Student: The target is the head tail connector from unclassified Caudoviricetes.

Target sequence: MVTLEDAKLYLGIDYEDAAVTANVQAALAAAEQTVRGAVGRDVDIYLRDDPRVDMLTQIYLDDLYSNRGTSAKVASATRQLVASMELQLRLELRKAREAAGDGV

Starting binder: SEEEKEKKEFVDKFTRDTAVLFVKMGPKEKKEFLRALVILGEGTKEERIKALRKIKELFKKNGMEKEEKEYKEFVKKKGEEKVISFIVNQ

Folding the sequences together gives this model.
Amino acid sequence: MVTLEDAKLYLGIDYEDAAVTANVQAALAAAEQTVRGAVGRDVDIYLRDDPRVDMLTQIYLDDLYSNRGTSAKVASATRQLVASMELQLRLELRKAREAAGDGV
Amino acid sequence: SEEEKEKKEFVDKFTRDTAVLFVKMGPKEKKEFLRALVILGEGTKEERIKALRKIKELFKKNGMEKEEKEYKEFVKKKGEEKVISFIVNQ
């Protein structure tokens, strides 16, 4: 999962500022909700450490923090890749639920 | 169509490989990678070609040299513009 520290390092924030930290936390939370909406609400249960989840989260974090939520610039520019990744994750999430349902 | 199947297969593989690459990259390289993706979608022809080369270099630098070579051969086969369009639907 993308941590607050990971998010700050990615965004190039190497200083402590309470207002900036709150904004990054809010943008990261919004990015996580965006991924849940696109892939499935239980993605954090079954696919927590999946690199595709982390990549989507950082794509949406960048858009939400840098653009203050006014546009999905990175996601729009790479629409095919994002759509493919979300499709893959939806299929993998279904598979993970089925495996858990079998008591494994 | 044949092209749609080829595009789907490429995008599927590229998506999995870029996810693995993303885990290997540090924060600065991740930013460079996502910036390159934006340029692929919004840049001039020359900027897009340079951005594609940057992405291949990131694969190579991060221990994914096999994948870098596969993409190099695919670009040779299809041409830079076609591969870019597969990635960004432009």

All structures and effects on binding discussed here are computed predictions, not measurements.

In the first trial, does p.Thr18Val strengthen or weaken the complex?

Tutor: It is predicted to strengthen it. In binder helix 1, either side chain only grazes target Met55, Leu81 and Met85, but replacing a hydroxyl with a methyl probably suits these nonpolar neighbours. Elsewhere, binder Arg16 gains a salt bridge to target Glu92, while binder Lys31 loses one to target Asp62. This variant becomes the parent sequence, the best so far, on which trials build.

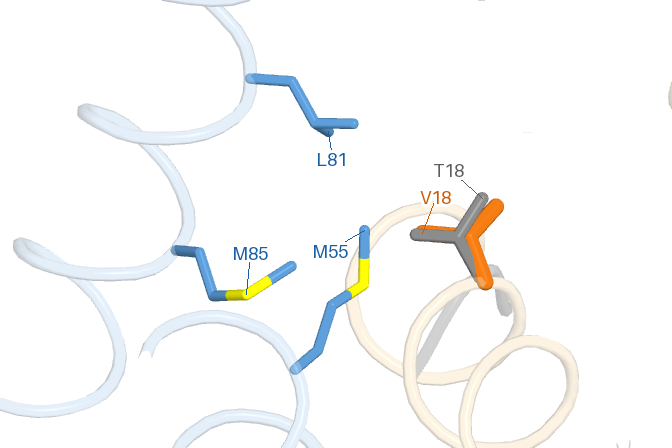
The p.Thr18Val site beside target Met55, Leu81 and Met85, with the old side chain gray, the new one orange and target residues blue. The close-ups each come from a single predicted structure, whose polar contacts are dashed; a bond that most other predictions lack is treated as absent in the text.

Student: I'm deciding whether to order p.Ala19Asn. Does it bind better or worse than the parent sequence?

Tutor: Far worse; predicted binding drops sharply. Binder Ala19, in helix 1, nestles against target Pro51 and Arg52. The variant cannot be placed reliably, so poor room for a larger, polar side chain is only a guess.

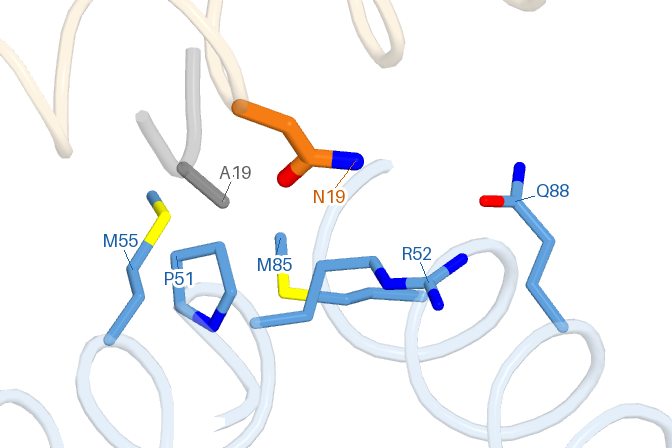
The p.Ala19Asn site with target Pro51, Arg52, Met55, Met85 and Gln88.

Student: Do p.Val20Leu and p.Gln90Asn together tend to improve or spoil binding?

Tutor: They tend to spoil it in the predictions. Binder position 20, in helix 1, loses its light touch on target Pro51, and the shorter amide at the binder's C-terminus loses the hydrogen bond to target Ser84. This trial cannot separate their effects.

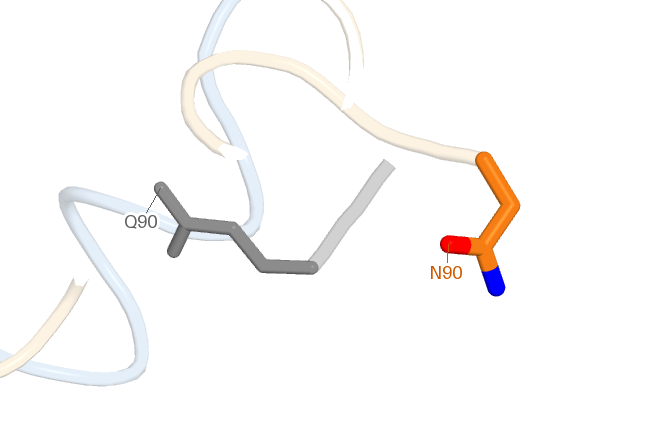
The p.Gln90Asn site, with the old binder overlaid on the new pose.

Student: Say whether p.Arg16Thr raises binding.

Tutor: It doesn't; it lowers predicted binding. Binder Arg16, in helix 1, pairs with target Glu92, although it also lies near the positive target Arg52. Short, neutral threonine merely brushes target Gln88. The salt bridge seems to be worth more than any relief from repulsion.

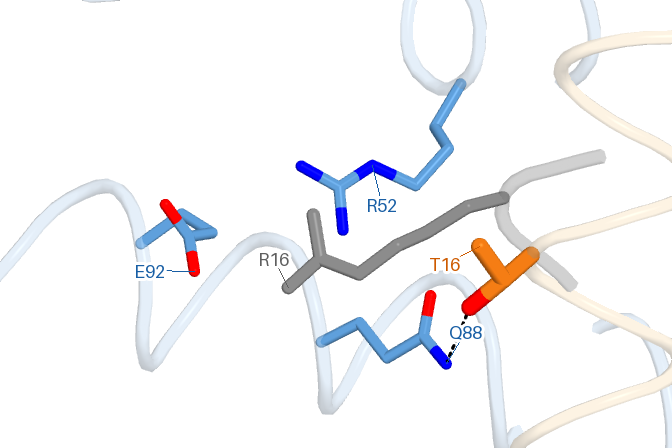
The p.Arg16Thr site with target Arg52, Gln88 and Glu92.

Student: True or false: with p.Val38Leu, the binder no longer binds as well as the parent sequence.

Tutor: True, it is predicted to bind much less well. Binder Val38, in helix 2, rests on target Val74 and Ala77. Leucine keeps Val74 but trades Ala77 for target Ala72 and Lys73, which suggests that its extra bulk fits the original spot poorly.

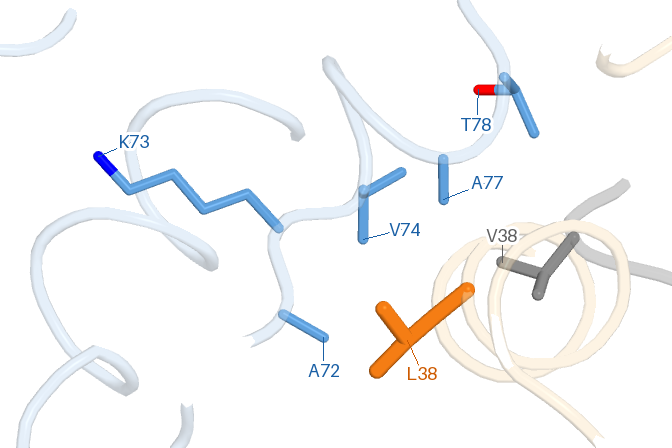
The p.Val38Leu site with target Ala72, Lys73, Val74 and Ala77.

Student: Does p.Val11Glu strengthen or weaken the complex?

Tutor: It weakens the modelled complex. Binder Val11, in helix 1, hardly reaches target Ser84, whereas glutamate lies against target Gln80 and hydrogen-bonds to it. That gain doesn't explain the decline, though partly shielding a charge from water may carry a cost.

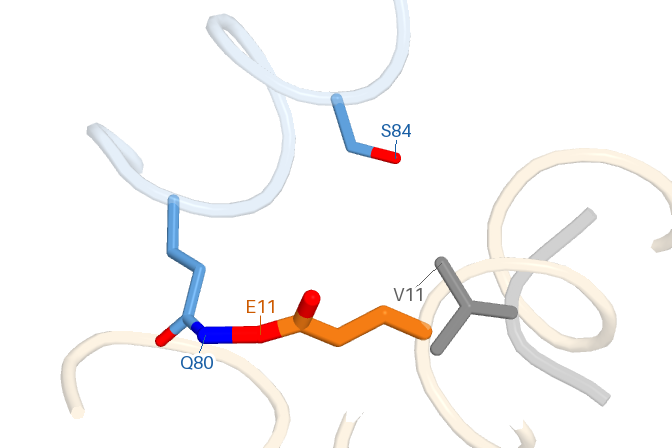
The p.Val11Glu site with target Gln80 and Ser84.

Student: Would p.Ala19Ser bind better or worse than the parent sequence?

Tutor: Far worse, by prediction. Serine keeps contact with target Arg52 but loses target Pro51, and the salt bridge from binder Arg16 to target Glu92 disappears. Since asparagine also fares badly, this position appears to need a small, nonpolar side chain.

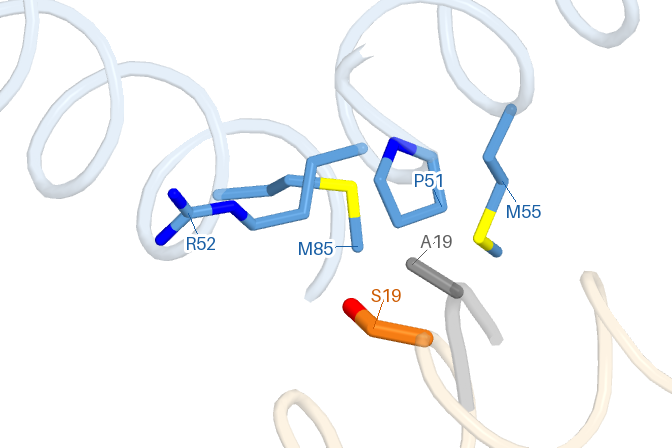
The p.Ala19Ser site with target Pro51, Arg52, Met55 and Met85.

Student: Does p.Glu42Asp tend to improve or spoil binding?

Tutor: It tends to spoil computed binding. Binder Glu42, in helix 2, leans on target Ala77, while aspartate only skims target Ala75. The charge is unchanged, so the shorter reach is the likely cause.

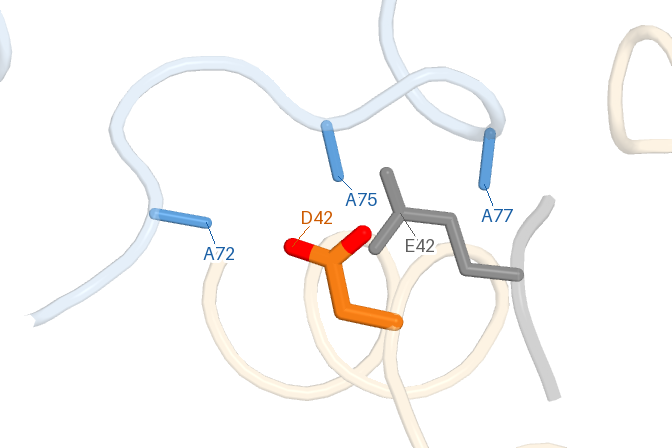
The p.Glu42Asp site with target Ala72, Ala75 and Ala77.

Student: Say whether p.Leu34Arg raises binding.

Tutor: It doesn't; it is expected to lower it. Binder Leu34, in helix 2, sits against target Ile59 and Val74. Arginine instead forms a hydrogen bond to target Tyr10 and a salt bridge to target Asp62. These polar links apparently cannot repay the lost hydrophobic packing.

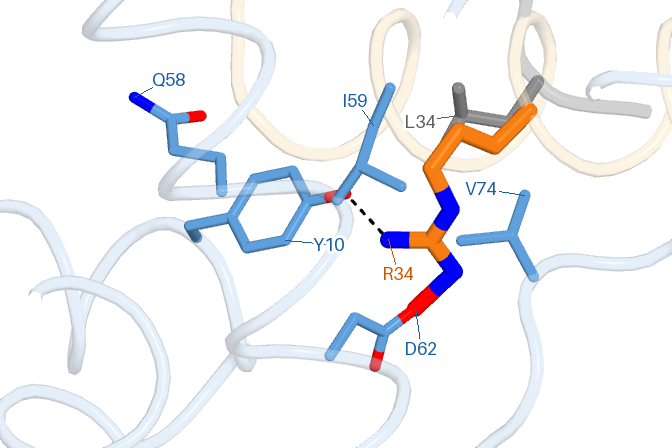
The p.Leu34Arg site with target Tyr10, Ile59, Asp62 and Val74.

Student: True or false: p.Phe33Trp leaves binding weaker than in the parent sequence.

Tutor: True, predicted binding is weaker. Binder Phe33, in helix 2, presses on target Met55, but tryptophan makes only glancing contact with target Met55 and Leu81. Binder Leu34 also loses target Ile59, so the larger ring may unsettle nearby packing.

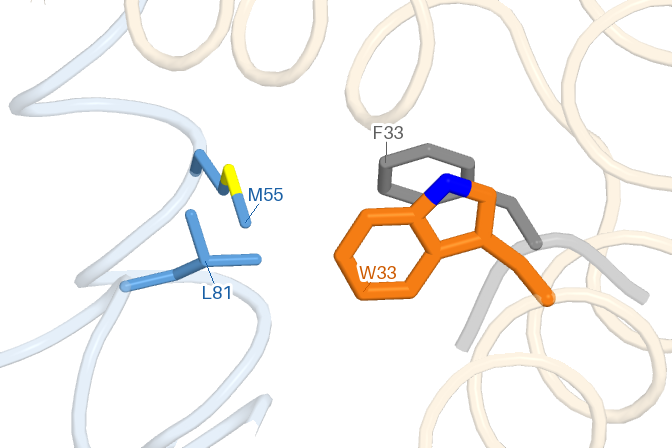
The p.Phe33Trp site with target Met55 and Leu81.

Student: Do p.Glu42Val and p.Gln90Glu together strengthen or weaken the complex?

Tutor: They greatly weaken it in the prediction. Binder position 42 lets go of target Ala77, binder position 90 loses its hydrogen bond to target Ser84, and neither finds a lasting new partner. The salt bridge from binder Arg16 goes too. Neither substitution can be blamed alone.

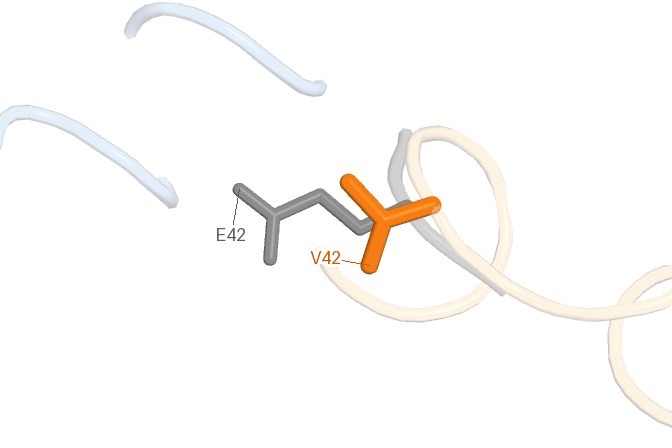
The p.Glu42Val site, with the old binder overlaid on the new pose.

Student: If I order p.Phe33Leu, should I expect better or worse binding?

Tutor: Better; predicted binding improves. Unlike phenylalanine on target Met55, leucine has no consistent contact, so its own contacts don't explain the gain. Binder Lys31 gains a hydrogen bond to the backbone of target Tyr10, while binder Leu37 loses target Thr78, perhaps because helix 2 settles differently. The substitution joins p.Thr18Val in the parent sequence.

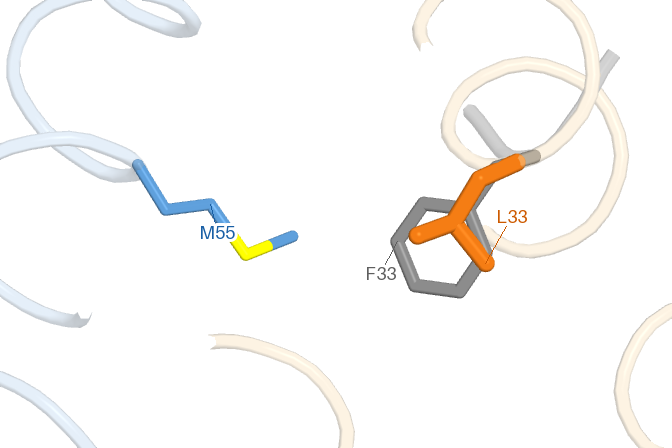
The p.Phe33Leu site with target Met55.

Student: Tell me whether p.Thr15Val tends to improve or spoil binding.

Tutor: It tends to improve modelled binding. In binder helix 1, both side chains fit against target Leu81, Ser84, Met85 and Gln88. Valine has nearly threonine's shape without the hydroxyl, which probably suits the leucine and methionine better. It is carried forward.

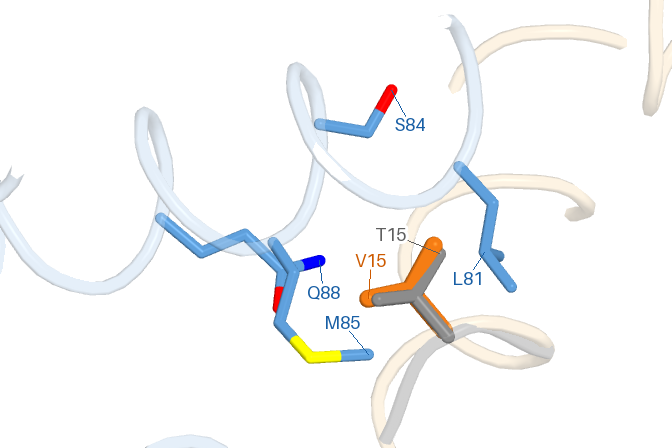
The p.Thr15Val site with target Leu81, Ser84, Met85 and Gln88.

Student: Say whether p.Gln90Asn alone raises binding.

Tutor: It doesn't; predicted binding is about flat. The binder's last residue loses its packing against target Gln80 but this time keeps the hydrogen bond to target Ser84, which may be the more useful contact. The parent sequence retains glutamine.

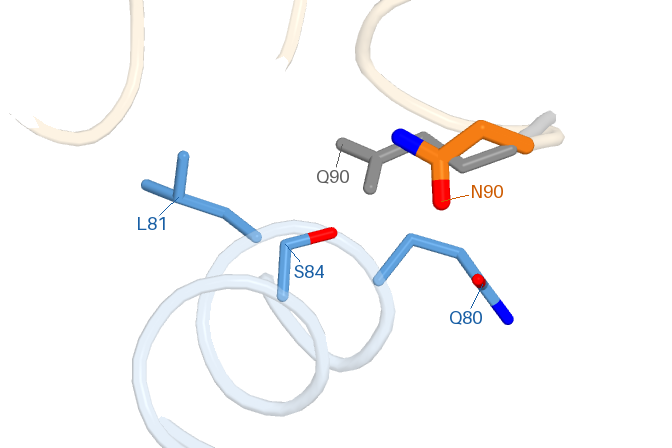
The p.Gln90Asn site with target Gln80, Leu81 and Ser84.

Student: True or false: with p.Leu33Phe and p.Val38Ala, the binder no longer binds as well as the parent sequence.

Tutor: False; it is predicted to bind better. The restored binder Phe33 lightly touches target Met55 and Leu81, where leucine had no stable contact. Binder position 38 gives up target Val74 and Ala77 and just grazes target Ala75. Meanwhile, binder Leu37 gains target Ala77 and Thr78. Alanine may make room for it, but neither substitution is isolated here. Both enter the parent sequence.

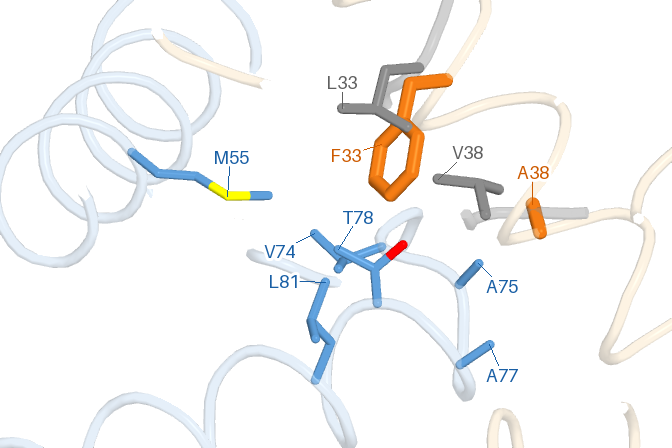
The p.Leu33Phe and p.Val38Ala sites with target Met55, Val74, Ala75, Ala77, Thr78 and Leu81.

Student: Does p.Glu42Arg strengthen or weaken the complex?

Tutor: It is predicted to weaken it severely. Binder Glu42 now only brushes target Ala75 and Ser76, whereas arginine lies against target Ala72 and Ala77 and hydrogen-bonds to Ser76. However, binder Val15, Arg16 and Lys30 lose packing against target Ser84, Gln88 and Gln58, respectively. Accommodating the long, positive side chain may disturb the wider interface.

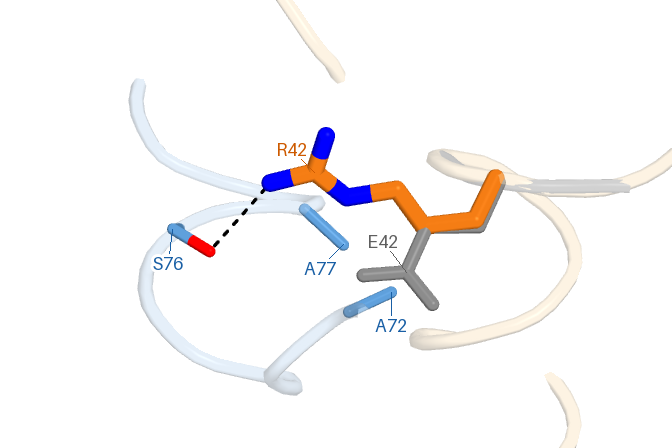
The p.Glu42Arg site with target Ala72, Ser76 and Ala77, the old binder overlaid on the new pose.

Student: Which design is best overall?

Tutor: The one carrying p.Thr15Val, p.Thr18Val and p.Val38Ala, with binder position 33 back at phenylalanine. Its predicted binding is far better than the starting binder's, and its interface is modelled with confidence.

Final binder: SEEEKEKKEFVDKFVRDVAVLFVKMGPKEKKEFLRALAILGEGTKEERIKALRKIKELFKKNGMEKEEKEYKEFVKKKGEEKVISFIVNQ

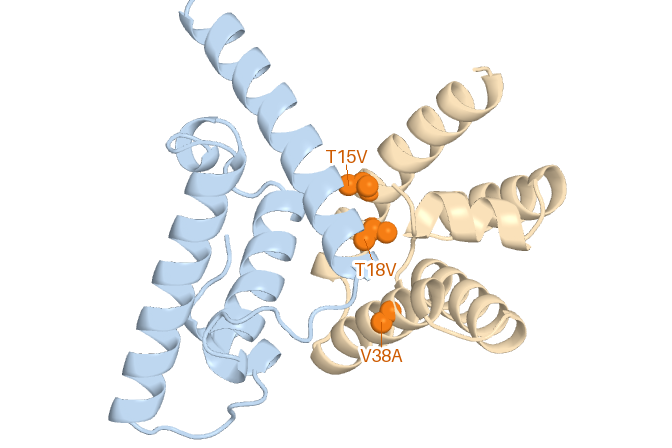
The whole final complex, with the target pale blue, the binder pale orange and side chains that differ from the start as orange spheres.

Student: What does this target want from a binder?

Tutor: The predictions favor a nonpolar face across two helices. On binder helix 1, that means valines at 15 and 18, facing the target's Met55, Leu81 and Met85 patch, and alanine at 19 against target Pro51 and Arg52. On binder helix 2, they favor leucine at 34 against target Ile59, and alanine at 38 in combination with phenylalanine at 33, although leucine is preferred at 33 when 38 is valine. Binder Phe22 and Leu37 also carry packing, but no trial varies them.

Around that face, they favor binder Arg16 paired with target Glu92, glutamate at binder position 42, and an amide at binder position 90 that hydrogen-bonds to target Ser84.

They disfavor polar side chains at binder position 19, tryptophan at 33, leucine at 38 and aspartate at 42. They also caution against chasing new polar contacts: binder Glu11, Arg34 and Arg42 each gain a hydrogen bond, yet each lowers predicted binding.